The target is a DUF2267 domain-containing protein from a cyanobacterium, and the sequence may cover only one domain of it.

Target sequence: MKLSEQIQDQEIRLNIAQDCVELMEAQVEAKTGVTGILFKTLYKGIKSISPNYAQKAIFGLIPPISQAINPLWDEGIEKGNPVTYLQSNPTLTANTILSVTDGRIQKTANKIIKVSYEKIRNSLQDEIEQVVPQLAEILGKYANK

Starting antibody, heavy-chain and light-chain variable domains: VH: EVQLQQSGPELVQPGASVKISCKTSGYTFTSGTMHWVKQSHGKSLEWIGGIRPGTGSTSYKQSFKDKATLTVDKSSSTAYMELNSLTSEDSAVYYCATRFERYWGQGTLVTVSA VL: DILLTQSPAILSVSPGERVSFSCRASQSVSISLHWFQQRINGSPRLLIEYATRLASGIPSRFSGSGSGTDFTLTINSVESEDIADYYCQQRNLYPATFGSGTKLEIK

The predicted pose of the binder on its target:
Amino acid sequence: MKLSEQIQDQEIRLNIAQDCVELMEAQVEAKTGVTGILFKTLYKGIKSISPNYAQKAIFGLIPPISQAINPLWDEGIEKGNPVTYLQSNPTLTANTILSVTDGRIQKTANKIIKVSYEKIRNSLQDEIEQVVPQLAEILGKYANK
Amino acid sequence: EVQLQQSGPELVQPGASVKISCKTSGYTFTSGTMHWVKQSHGKSLEWIGGIRPGTGSTSYKQSFKDKATLTVDKSSSTAYMELNSLTSEDSAVYYCATRFERYWGQGTLVTVSA
Amino acid sequence: DILLTQSPAILSVSPGERVSFSCRASQSVSISLHWFQQRINGSPRLLIEYATRLASGIPSRFSGSGSGTDFTLTINSVESEDIADYYCQQRNLYPATFGSGTKLEIK
């Protein structure tokens, strides 16, 4: 069964989105320096759209992102463990996620989100790579096998 | 600065209940899953369960499902754990922890009198 | 449940020595293995996340290694403030579990 099919249930997707928001907030809070100021400022701007905007956006991204990850997940199953496979391939995993988010940002009508994404896009690959271990665990928690 | 301040020690009789509080500050309470951990004297740490403050959704280790009840009060940024039907085996220090267990409360000693 | 076996139960060393703590999982936990320090009368303190990642504010003399079932925490030059109990924890498989701990003593 494909990853995207295992996690398609609405309650499961909501739990994944909540786990991802918690991870994102923890990462933003931990950032320091000029980059930290940028991410914190942009995140405050996103929250001004609505308190739950990030959760709703992530919830909507789970289906296309999980579909994009299906080939990596299947390769990981073949090699013994899909969570370990994603964690061992952070660049590939991050690029797969970014291919979806890049496409989605082209379609958004919200200028605050679009401008924020453009400001951080050059750093975003490194940031996503850093959290691939946590993202893989979140997927593994709910995809069960 | 993130702080988790737990309620003080409890000395209780067998069969009673106790409610431990964990008051938080310095981070967004509603998005930080609160975990509870038991540490019996001379023994390791044991995960009890967790609660998502934004939704109230809970998860429990199976052995604690009928023992512990996790709740939150969003207005005071406080998490609670109630332990019911106490026995001497429930005597322990109980911790709250959040943000991927990066921040811990100081612990609450519960002593169930023999 | 995943059993985490820590060895030895007690490490006794002199200041400045290098020490290693072992944690073995009963089945693979990938890299989802974390290390905590607990000083006497203190709360657990996160040292290492995901086997190798030093937590914020933790001195660089601490390091971690391993994946799968065998993991190591290392202090490259022990200081007196490192007297504590050390626990490993996995969160890869429900429920989260902790090792039995290793006590570090200074001679």
């Amino acid at each position: 069964m494909k990853l995207s099919e295992q996690i398609q249930d609405q309650e499961i997707r909501l739990n994944i989105a909540q786990d991802c928001v918690e991870l994102m907030e923890a990462q933003v809070e931990a950032k320091t320096g000029v980059t930290g100021i940028l991410f914190k400022t942009l995140y405050k701007g996103i929250k001004s759209i609505s308190p739950n905007y990030a959760q709703k956006a992530i919830f909507g991204l789970i289906p296309p992102i999980s579909q994009a990850i299906n080939p990596l997940w299947d390769e990981g199953i073949e090699k013994g463990n899909p969570v370990t496979y994603l964690q061992s391939n952070p660049t590939l995993t991050a690029n797969t996620i970014l291919s979806v988010t890049d496409g989605r940002i082209q379609k958004t009508a919200n200028k605050i989100i679009k401008v924020s994404y453009e400001k951080i896009r050059n750093s975003l690959q490194d940031e996503i790579e850093q959290v691939v271990p946590q993202l893989a665990e979140i997927l593994g928690k709910y995809a069960n096998k | 600065e993130v702080q988790l301040q737990q309620s003080g020690p409890e000395l209780v009789q067998p069969g009673a209940s106790v409610k431990i509080s964990c008051k938080t500050s310095g981070y967004t309470f509603t998005s930080g899953t609160m975990h509870w951990v038991k540490q019996s004297h001379g023994k390791s740490l044991e995960w009890i369960g967790g609660i998502r403050p934004g939704t109230g959704s809970t998860s429990y280790k199976q052995s604690f499902k009928d023992k512990a009840t996790l709740t939150v009060d969003k207005s005071s940024s406080t998490a609670y754990m109630e332990l019911n039907s106490l026995t001497s085996e429930d005597s322990a220090v109980y911790y709250c922890a959040t943000r991927f267990e990066r921040y811990w409360g100081q612990g609450t000693l519960v002593t169930v009198s023999a | 449940d995943i059993l985490l076996t820590q060895s030895p139960a007690i490490l006794s060393v002199s200041p400045g020595e290098r020490v290693s703590f072992s944690c073995r999982a009963s089945q693979s936990v990938s890299i989802s293995l974390h290390w905590f320090q607990q000083r006497i009368n203190g709360s657990p303190r996160l040292l290492i996340e995901y086997a190798t990642r030093l937590a914020s504010g933790i001195p660089s003399r601490f390091s971690g290694s391993g994946s799968g079932t065998d993991f190591t925490l290392t202090i490259n030059s022990v200081e007196s403030e490192d007297i504590a109990d050390y626990y490993c924890q996995q969160r890869n498989l429900y429920p989260a579990t902790f090792g039995s701990g290793t006590k570090l003593e200074i001679k």

Every structure and every verdict on binding below came out of structure prediction; nothing here was measured at the bench.

### Heavy-chain G32R

This mutant put Arg in place of Gly32 in CDR-H1 (residues are counted straight along each chain). The edit brought a large predicted loss, so the starting design stayed on as the template. Gly32 had only grazed the target's Glu22. The model could not place Arg32 reliably, so its new contacts are unknown. A positive charge near Glu22 sounds attractive, which makes the size of Arg the likelier problem.

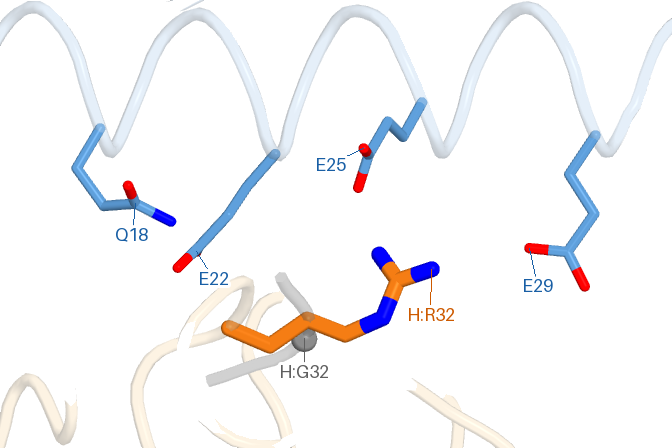
Close-up of heavy-chain G32R, with the old side chain in gray, the new one in orange and target residues Gln18, Glu22, Glu25 and Glu29 in blue. Only one of the repeated predictions is pictured each time, with dashes for its possible hydrogen bonds; the text follows the consensus of the predictions, so the two can differ.

### Heavy-chain S31H with light-chain I31Q and S32Y

Three edits went in together: S31H in CDR-H1, and I31Q and S32Y in CDR-L1. The mutant was predicted to bind far worse, and the template did not change. In the template, heavy-chain Ser31 hydrogen-bonded to the target's Glu25, light-chain Ile31 packed against Gln87 and Pro133, and light-chain Ser32 both hydrogen-bonded to and packed against Glu137. None of the three replacements had a dependable modelled position. Swapping Ile31 for polar Gln may have weakened a greasy contact with Pro133, but the trio can't be split into individual effects.

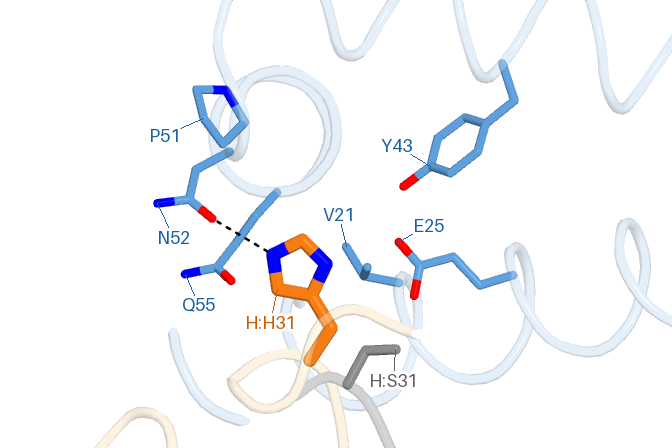
Close-up of heavy-chain S31H, with target residues Val21, Glu25, Tyr43, Pro51, Asn52 and Gln55.

### Heavy-chain G32H

Here Gly32 became His. The edit was predicted to impair binding severely, and it was not kept. The template's Gly32 made only slight contact with the target's Glu22, and the model was unsure where His32 would sit. Like Arg, His is much larger than Gly, so crowding is again a reasonable inference.

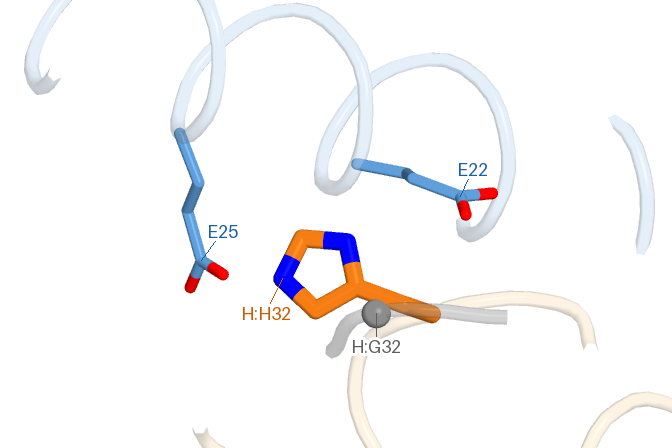
Close-up of heavy-chain G32H, with target residues Glu22 and Glu25.

### Heavy-chain G32A and P53A with light-chain L93G

This mutant combined G32A in CDR-H1, P53A in CDR-H2 and L93G in CDR-L3. Predicted affinity was higher, and all three edits were carried into a new template. Ala32 still only brushed the target's Glu22, as Gly32 had. Positions 53 of the heavy-chain and 93 of the light-chain had no steady target contact before or after. The contacts therefore don't explain the gain, and no single edit can claim it. Ala32 does at least show that a small side chain can be accommodated there.

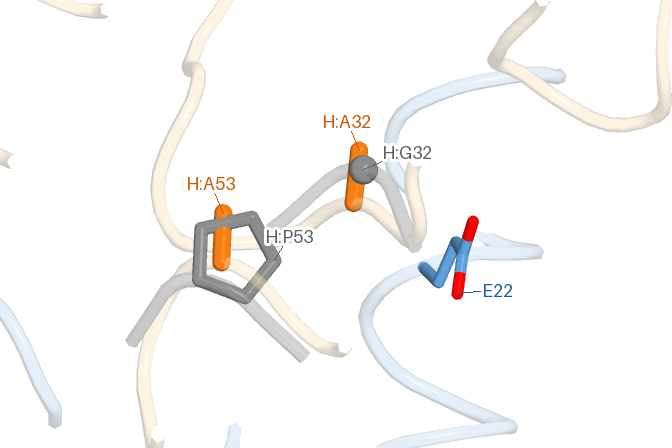
Close-up of heavy-chain G32A and P53A, with target residue Glu22.

### Heavy-chain T28P

The edit replaced Thr28, in CDR-H1, with Pro. It produced a large predicted loss, so the template was unchanged. Thr28 had lightly touched the target's Glu25, Glu29 and Lys47; Pro28 kept the two Glu contacts but lost Lys47. Elsewhere, heavy-chain Arg52 gained a hydrogen bond to the backbone of Asn15, while heavy-chain Arg99 stopped packing against Ala26. Pro lacks Thr's polar hydroxyl, which may matter beside charged residues, but these modest shifts don't fully account for so large a drop.

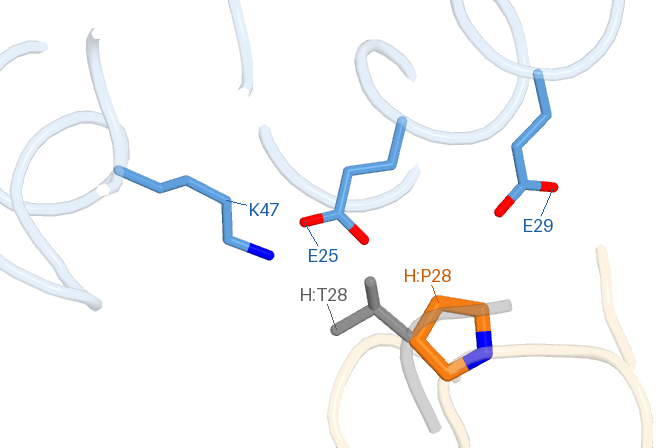
Close-up of heavy-chain T28P, with target residues Glu25, Glu29 and Lys47.

### Heavy-chain R102D

This one reversed a charge in CDR-H3, from Arg102 to Asp. Predicted affinity was much lower, and the edit was dropped. Arg102 had hydrogen-bonded to the target's Gln27. Asp102 had no trustworthy modelled placement, so whether it kept any contact is unknown. Asp is shorter, and its negative charge is probably unwelcome on a target surface that already carries Glu25 and Glu29.

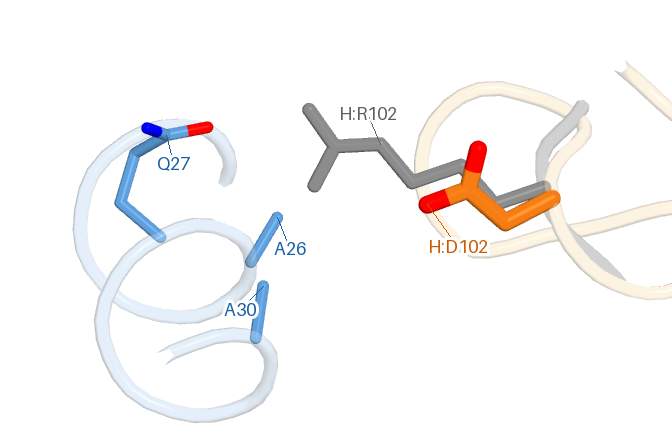
Close-up of heavy-chain R102D, the mutant laid onto the template's pose, with target residues Ala26, Gln27 and Ala30.

### Heavy-chain T28N, A32P and T55S

Three heavy-chain edits were combined: T28N and A32P in CDR-H1, and T55S in CDR-H2. The result was predicted to bind far worse, and the template stood. All three original residues made only light contact: Thr28 with the target's Glu25, Glu29 and Lys47, Ala32 with Glu22, and Thr55 with Gln18. The model gave no clear position for any replacement. T28N and T55S keep a polar side chain, so A32P is the most drastic change on paper, but nothing here isolates it.

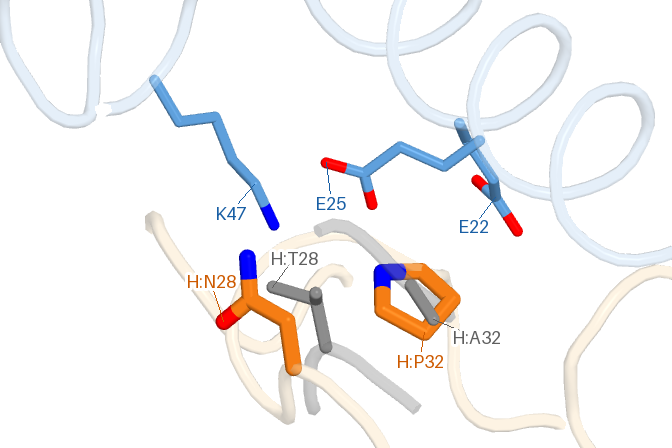
Close-up of heavy-chain T28N and A32P, with target residues Glu22, Glu25 and Lys47.

### Heavy-chain S31H

S31H was now tried alone, on the improved template. It gave a plain predicted loss and was not carried forward. His31 kept the hydrogen bond to the target's Glu25 and also packed against Val21 and Glu25. Around it, heavy-chain Ala32 packed against Glu22, Arg52 packed against Asn15, and the backbone of Arg99 hydrogen-bonded to Glu22. In exchange, the side-chain hydrogen bond from heavy-chain Thr33 to Glu22, the packing of Arg99 against Ala26 and the hydrogen bond from light-chain Ser30 to Thr84 all disappeared. Perhaps the bulkier His gained its own contacts at its neighbours' expense.

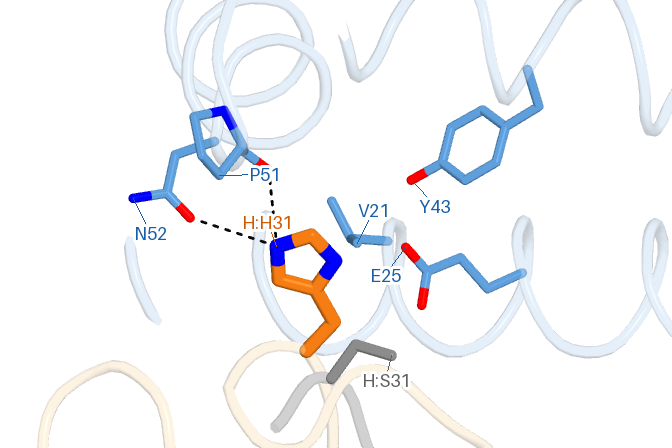
Close-up of heavy-chain S31H on the newer template, with target residues Val21, Glu25, Tyr43, Pro51 and Asn52.

### Light-chain P95T

Pro95, in CDR-L3, was changed to Thr. The edit was predicted to improve binding, and this mutant became the template. Neither Pro95 nor Thr95 had a steady contact with the target. The visible difference was next door, where light-chain Tyr94 now packed against the target's Lys141. The benefit may therefore be indirect, through that broad aromatic neighbour.

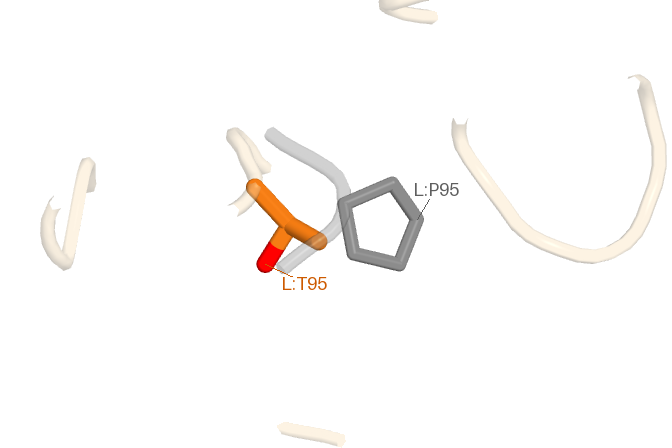
Close-up of light-chain P95T, with no target residue close enough to be drawn.

### Heavy-chain T28I

This edit swapped Thr28 for Ile. The mutant was predicted to bind worse, and the template was kept. Thr28 had light contact with the target's Glu25, Glu29 and Lys47; Ile28 touched only Glu25 and Lys47. A purely hydrophobic side chain has little to offer charged neighbours, which probably counts against it.

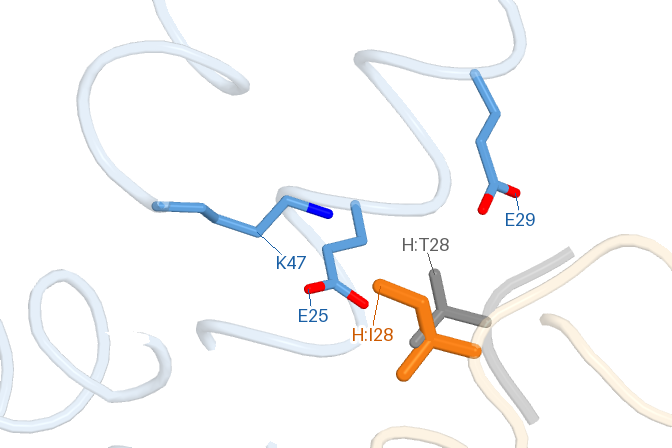
Close-up of heavy-chain T28I, with target residues Glu25, Glu29 and Lys47.

### Heavy-chain R52Y and T55L with light-chain Y94R

The edits were R52Y and T55L in CDR-H2, plus Y94R in CDR-L3. Together they caused a large predicted loss, and none was retained. Heavy-chain Arg52 had hydrogen-bonded to the target's Gln18 and Tyr142 and formed a salt bridge with Asp19, despite sitting near the like-charged Lys141. Thr55 grazed Gln18, and light-chain Tyr94 packed against Lys141. No replacement could be placed with confidence. Neutral Tyr cannot replace Arg52's salt bridge, a plausible contributor, though the separate effects remain unknown.

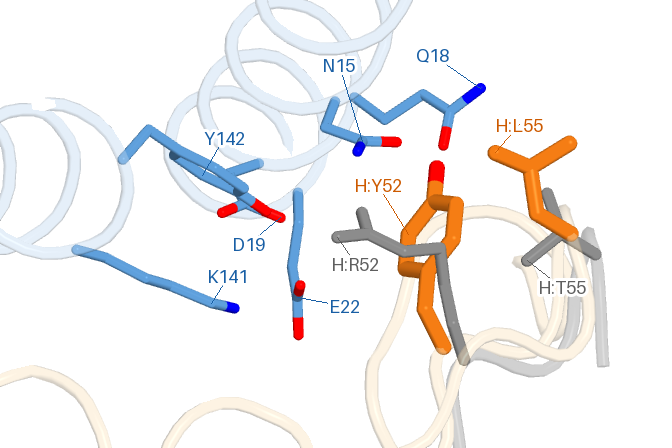
Close-up of heavy-chain R52Y and T55L, with target residues Asn15, Gln18, Asp19, Glu22, Lys141 and Tyr142.

### Light-chain S30Q

Ser30, in CDR-L1, became the longer Gln. Binding was predicted to be strongly impaired, so the template remained in place. Ser30 had packed against the target's Thr84 and hydrogen-bonded to Gln87. Gln30 kept the packing but not the hydrogen bond, and light-chain Arg53 no longer packed against Pro133. Since Gln is also polar, its extra size is the likelier culprit.

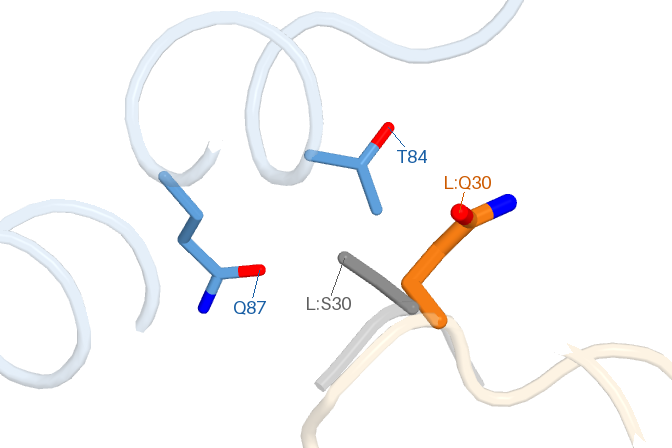
Close-up of light-chain S30Q, with target residues Thr84 and Gln87.

### Heavy-chain T28E

Thr28 was next replaced by Glu. Predicted affinity was essentially unchanged, and the edit was not adopted. In place of Thr28's light touches on the target's Glu25, Glu29 and Lys47, Glu28 packed against Glu25 and formed a salt bridge with Lys47. The attraction to Lys47 was perhaps offset by repulsion from the nearby Glu residues.

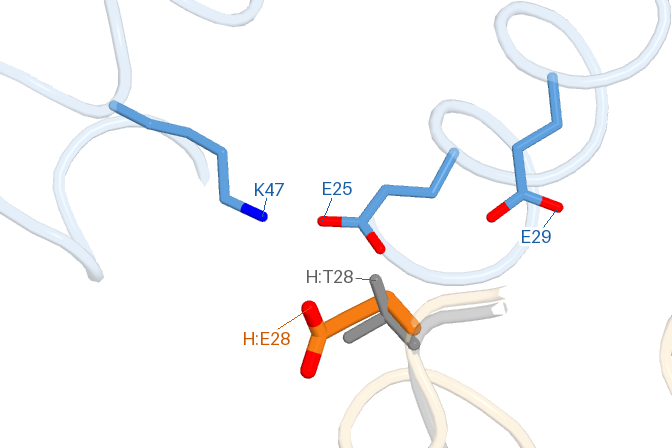
Close-up of heavy-chain T28E, with target residues Glu25, Glu29 and Lys47.

### Light-chain Y50S

This edit cut Tyr50, in CDR-L2, down to Ser. The outcome was a large predicted loss, and the template kept its Tyr. Tyr50 had packed against the target's Pro133, Gln134 and Glu137 and hydrogen-bonded to Glu137. Ser50 only skimmed Pro133, and light-chain Arg53 lost its packing there too. Ser is polar but probably too small to replace the broad aromatic surface of Tyr.

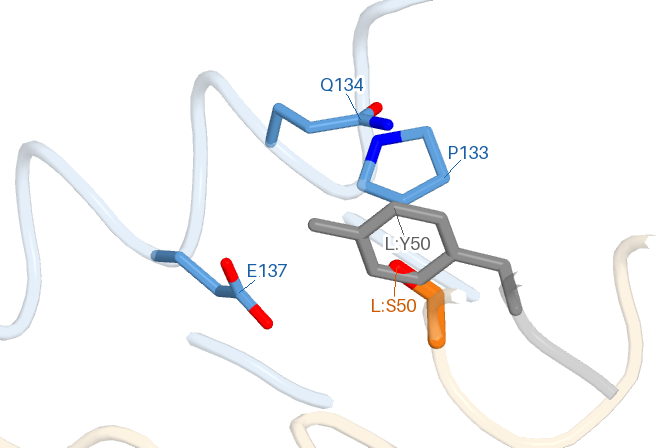
Close-up of light-chain Y50S, with target residues Pro133, Gln134 and Glu137.

### Heavy-chain R99Y

Arg99, in CDR-H3, was changed to Tyr. This brought a predicted gain, and the mutant became the template. Arg99 had formed salt bridges with the target's Glu25 and Glu29 and packed against Ala26. Tyr99 gave up those charge pairs but packed against Glu22, Glu25, Ala26 and Glu29, with a hydrogen bond to Glu25 and another from its backbone to Glu22. Heavy-chain Val2 now packed against Glu29, Thr28 hydrogen-bonded to Lys47, and Ala32 packed against Glu22. Thr33 lost its side-chain hydrogen bond to Glu22, and Phe100 its packing against Ala26. An aromatic ring that can also hydrogen-bond seems to suit this patch better than charge alone.

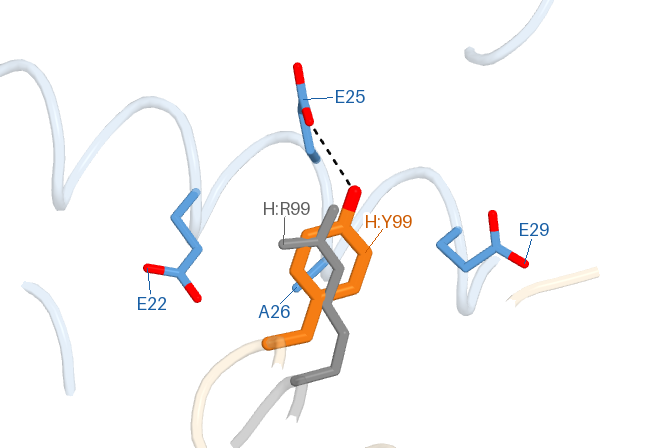
Close-up of heavy-chain R99Y, with target residues Glu22, Glu25, Ala26 and Glu29.

### Where the design ended up

The R99Y mutant was the overall best, predicted to bind far better than the starting antibody. It carries heavy-chain G32A, P53A and R99Y with light-chain L93G and P95T.

Final design, heavy-chain and light-chain variable domains: VH: EVQLQQSGPELVQPGASVKISCKTSGYTFTSATMHWVKQSHGKSLEWIGGIRAGTGSTSYKQSFKDKATLTVDKSSSTAYMELNSLTSEDSAVYYCATYFERYWGQGTLVTVSA VL: DILLTQSPAILSVSPGERVSFSCRASQSVSISLHWFQQRINGSPRLLIEYATRLASGIPSRFSGSGSGTDFTLTINSVESEDIADYYCQQRNGYTATFGSGTKLEIK

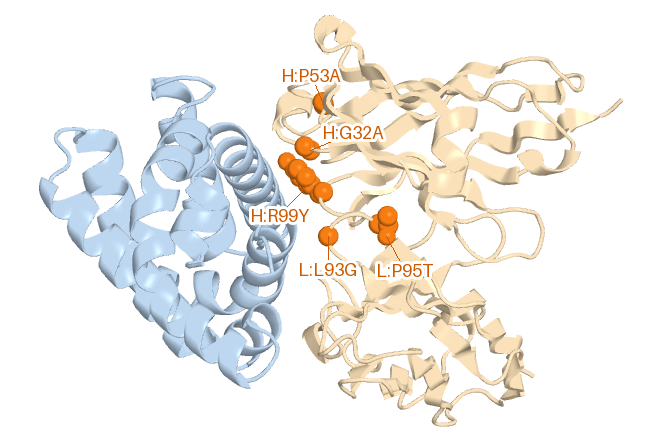
The whole final complex, with the target in pale blue, the binder in pale orange and the side chains that differ from the start as orange spheres.

### What this target wants from a binder

The predictions favor a heavy-chain that meets the target's Glu22, Glu25 and Glu29 with hydrogen bonds and aromatic packing. Tyr at 99 does both, and Ser31 does better than the larger His. Position 32 favors a small residue: Ala was accepted, whereas Arg and His were each predicted to be very damaging. Pro there failed only in company, so its own effect is open.

At heavy-chain 28, Thr remains the safest choice. Glu was neutral, Ile worse and Pro much worse, while Asn was never tested alone. Arg102, which hydrogen-bonds to Gln27 and Gln134 in the final model, should not become Asp. Arg52 looks valuable for its salt bridge with Asp19, though its replacement was tested only alongside other edits.

On the light-chain, the predictions favor a compact Ser at 30, beside Thr84 and Gln87, and a full-sized Tyr at 50, against Pro133, Gln134 and Glu137. Thr95 helped without steady contact of its own, and Tyr94 packs against Lys141. Ile31 and Ser32 also make contacts worth preserving, but their individual importance is untested.

Overall, avoid bulk at the tight CDR-H1 and CDR-L1 positions, negative charge at heavy-chain 102, and trimming the aromatic contact at light-chain 50.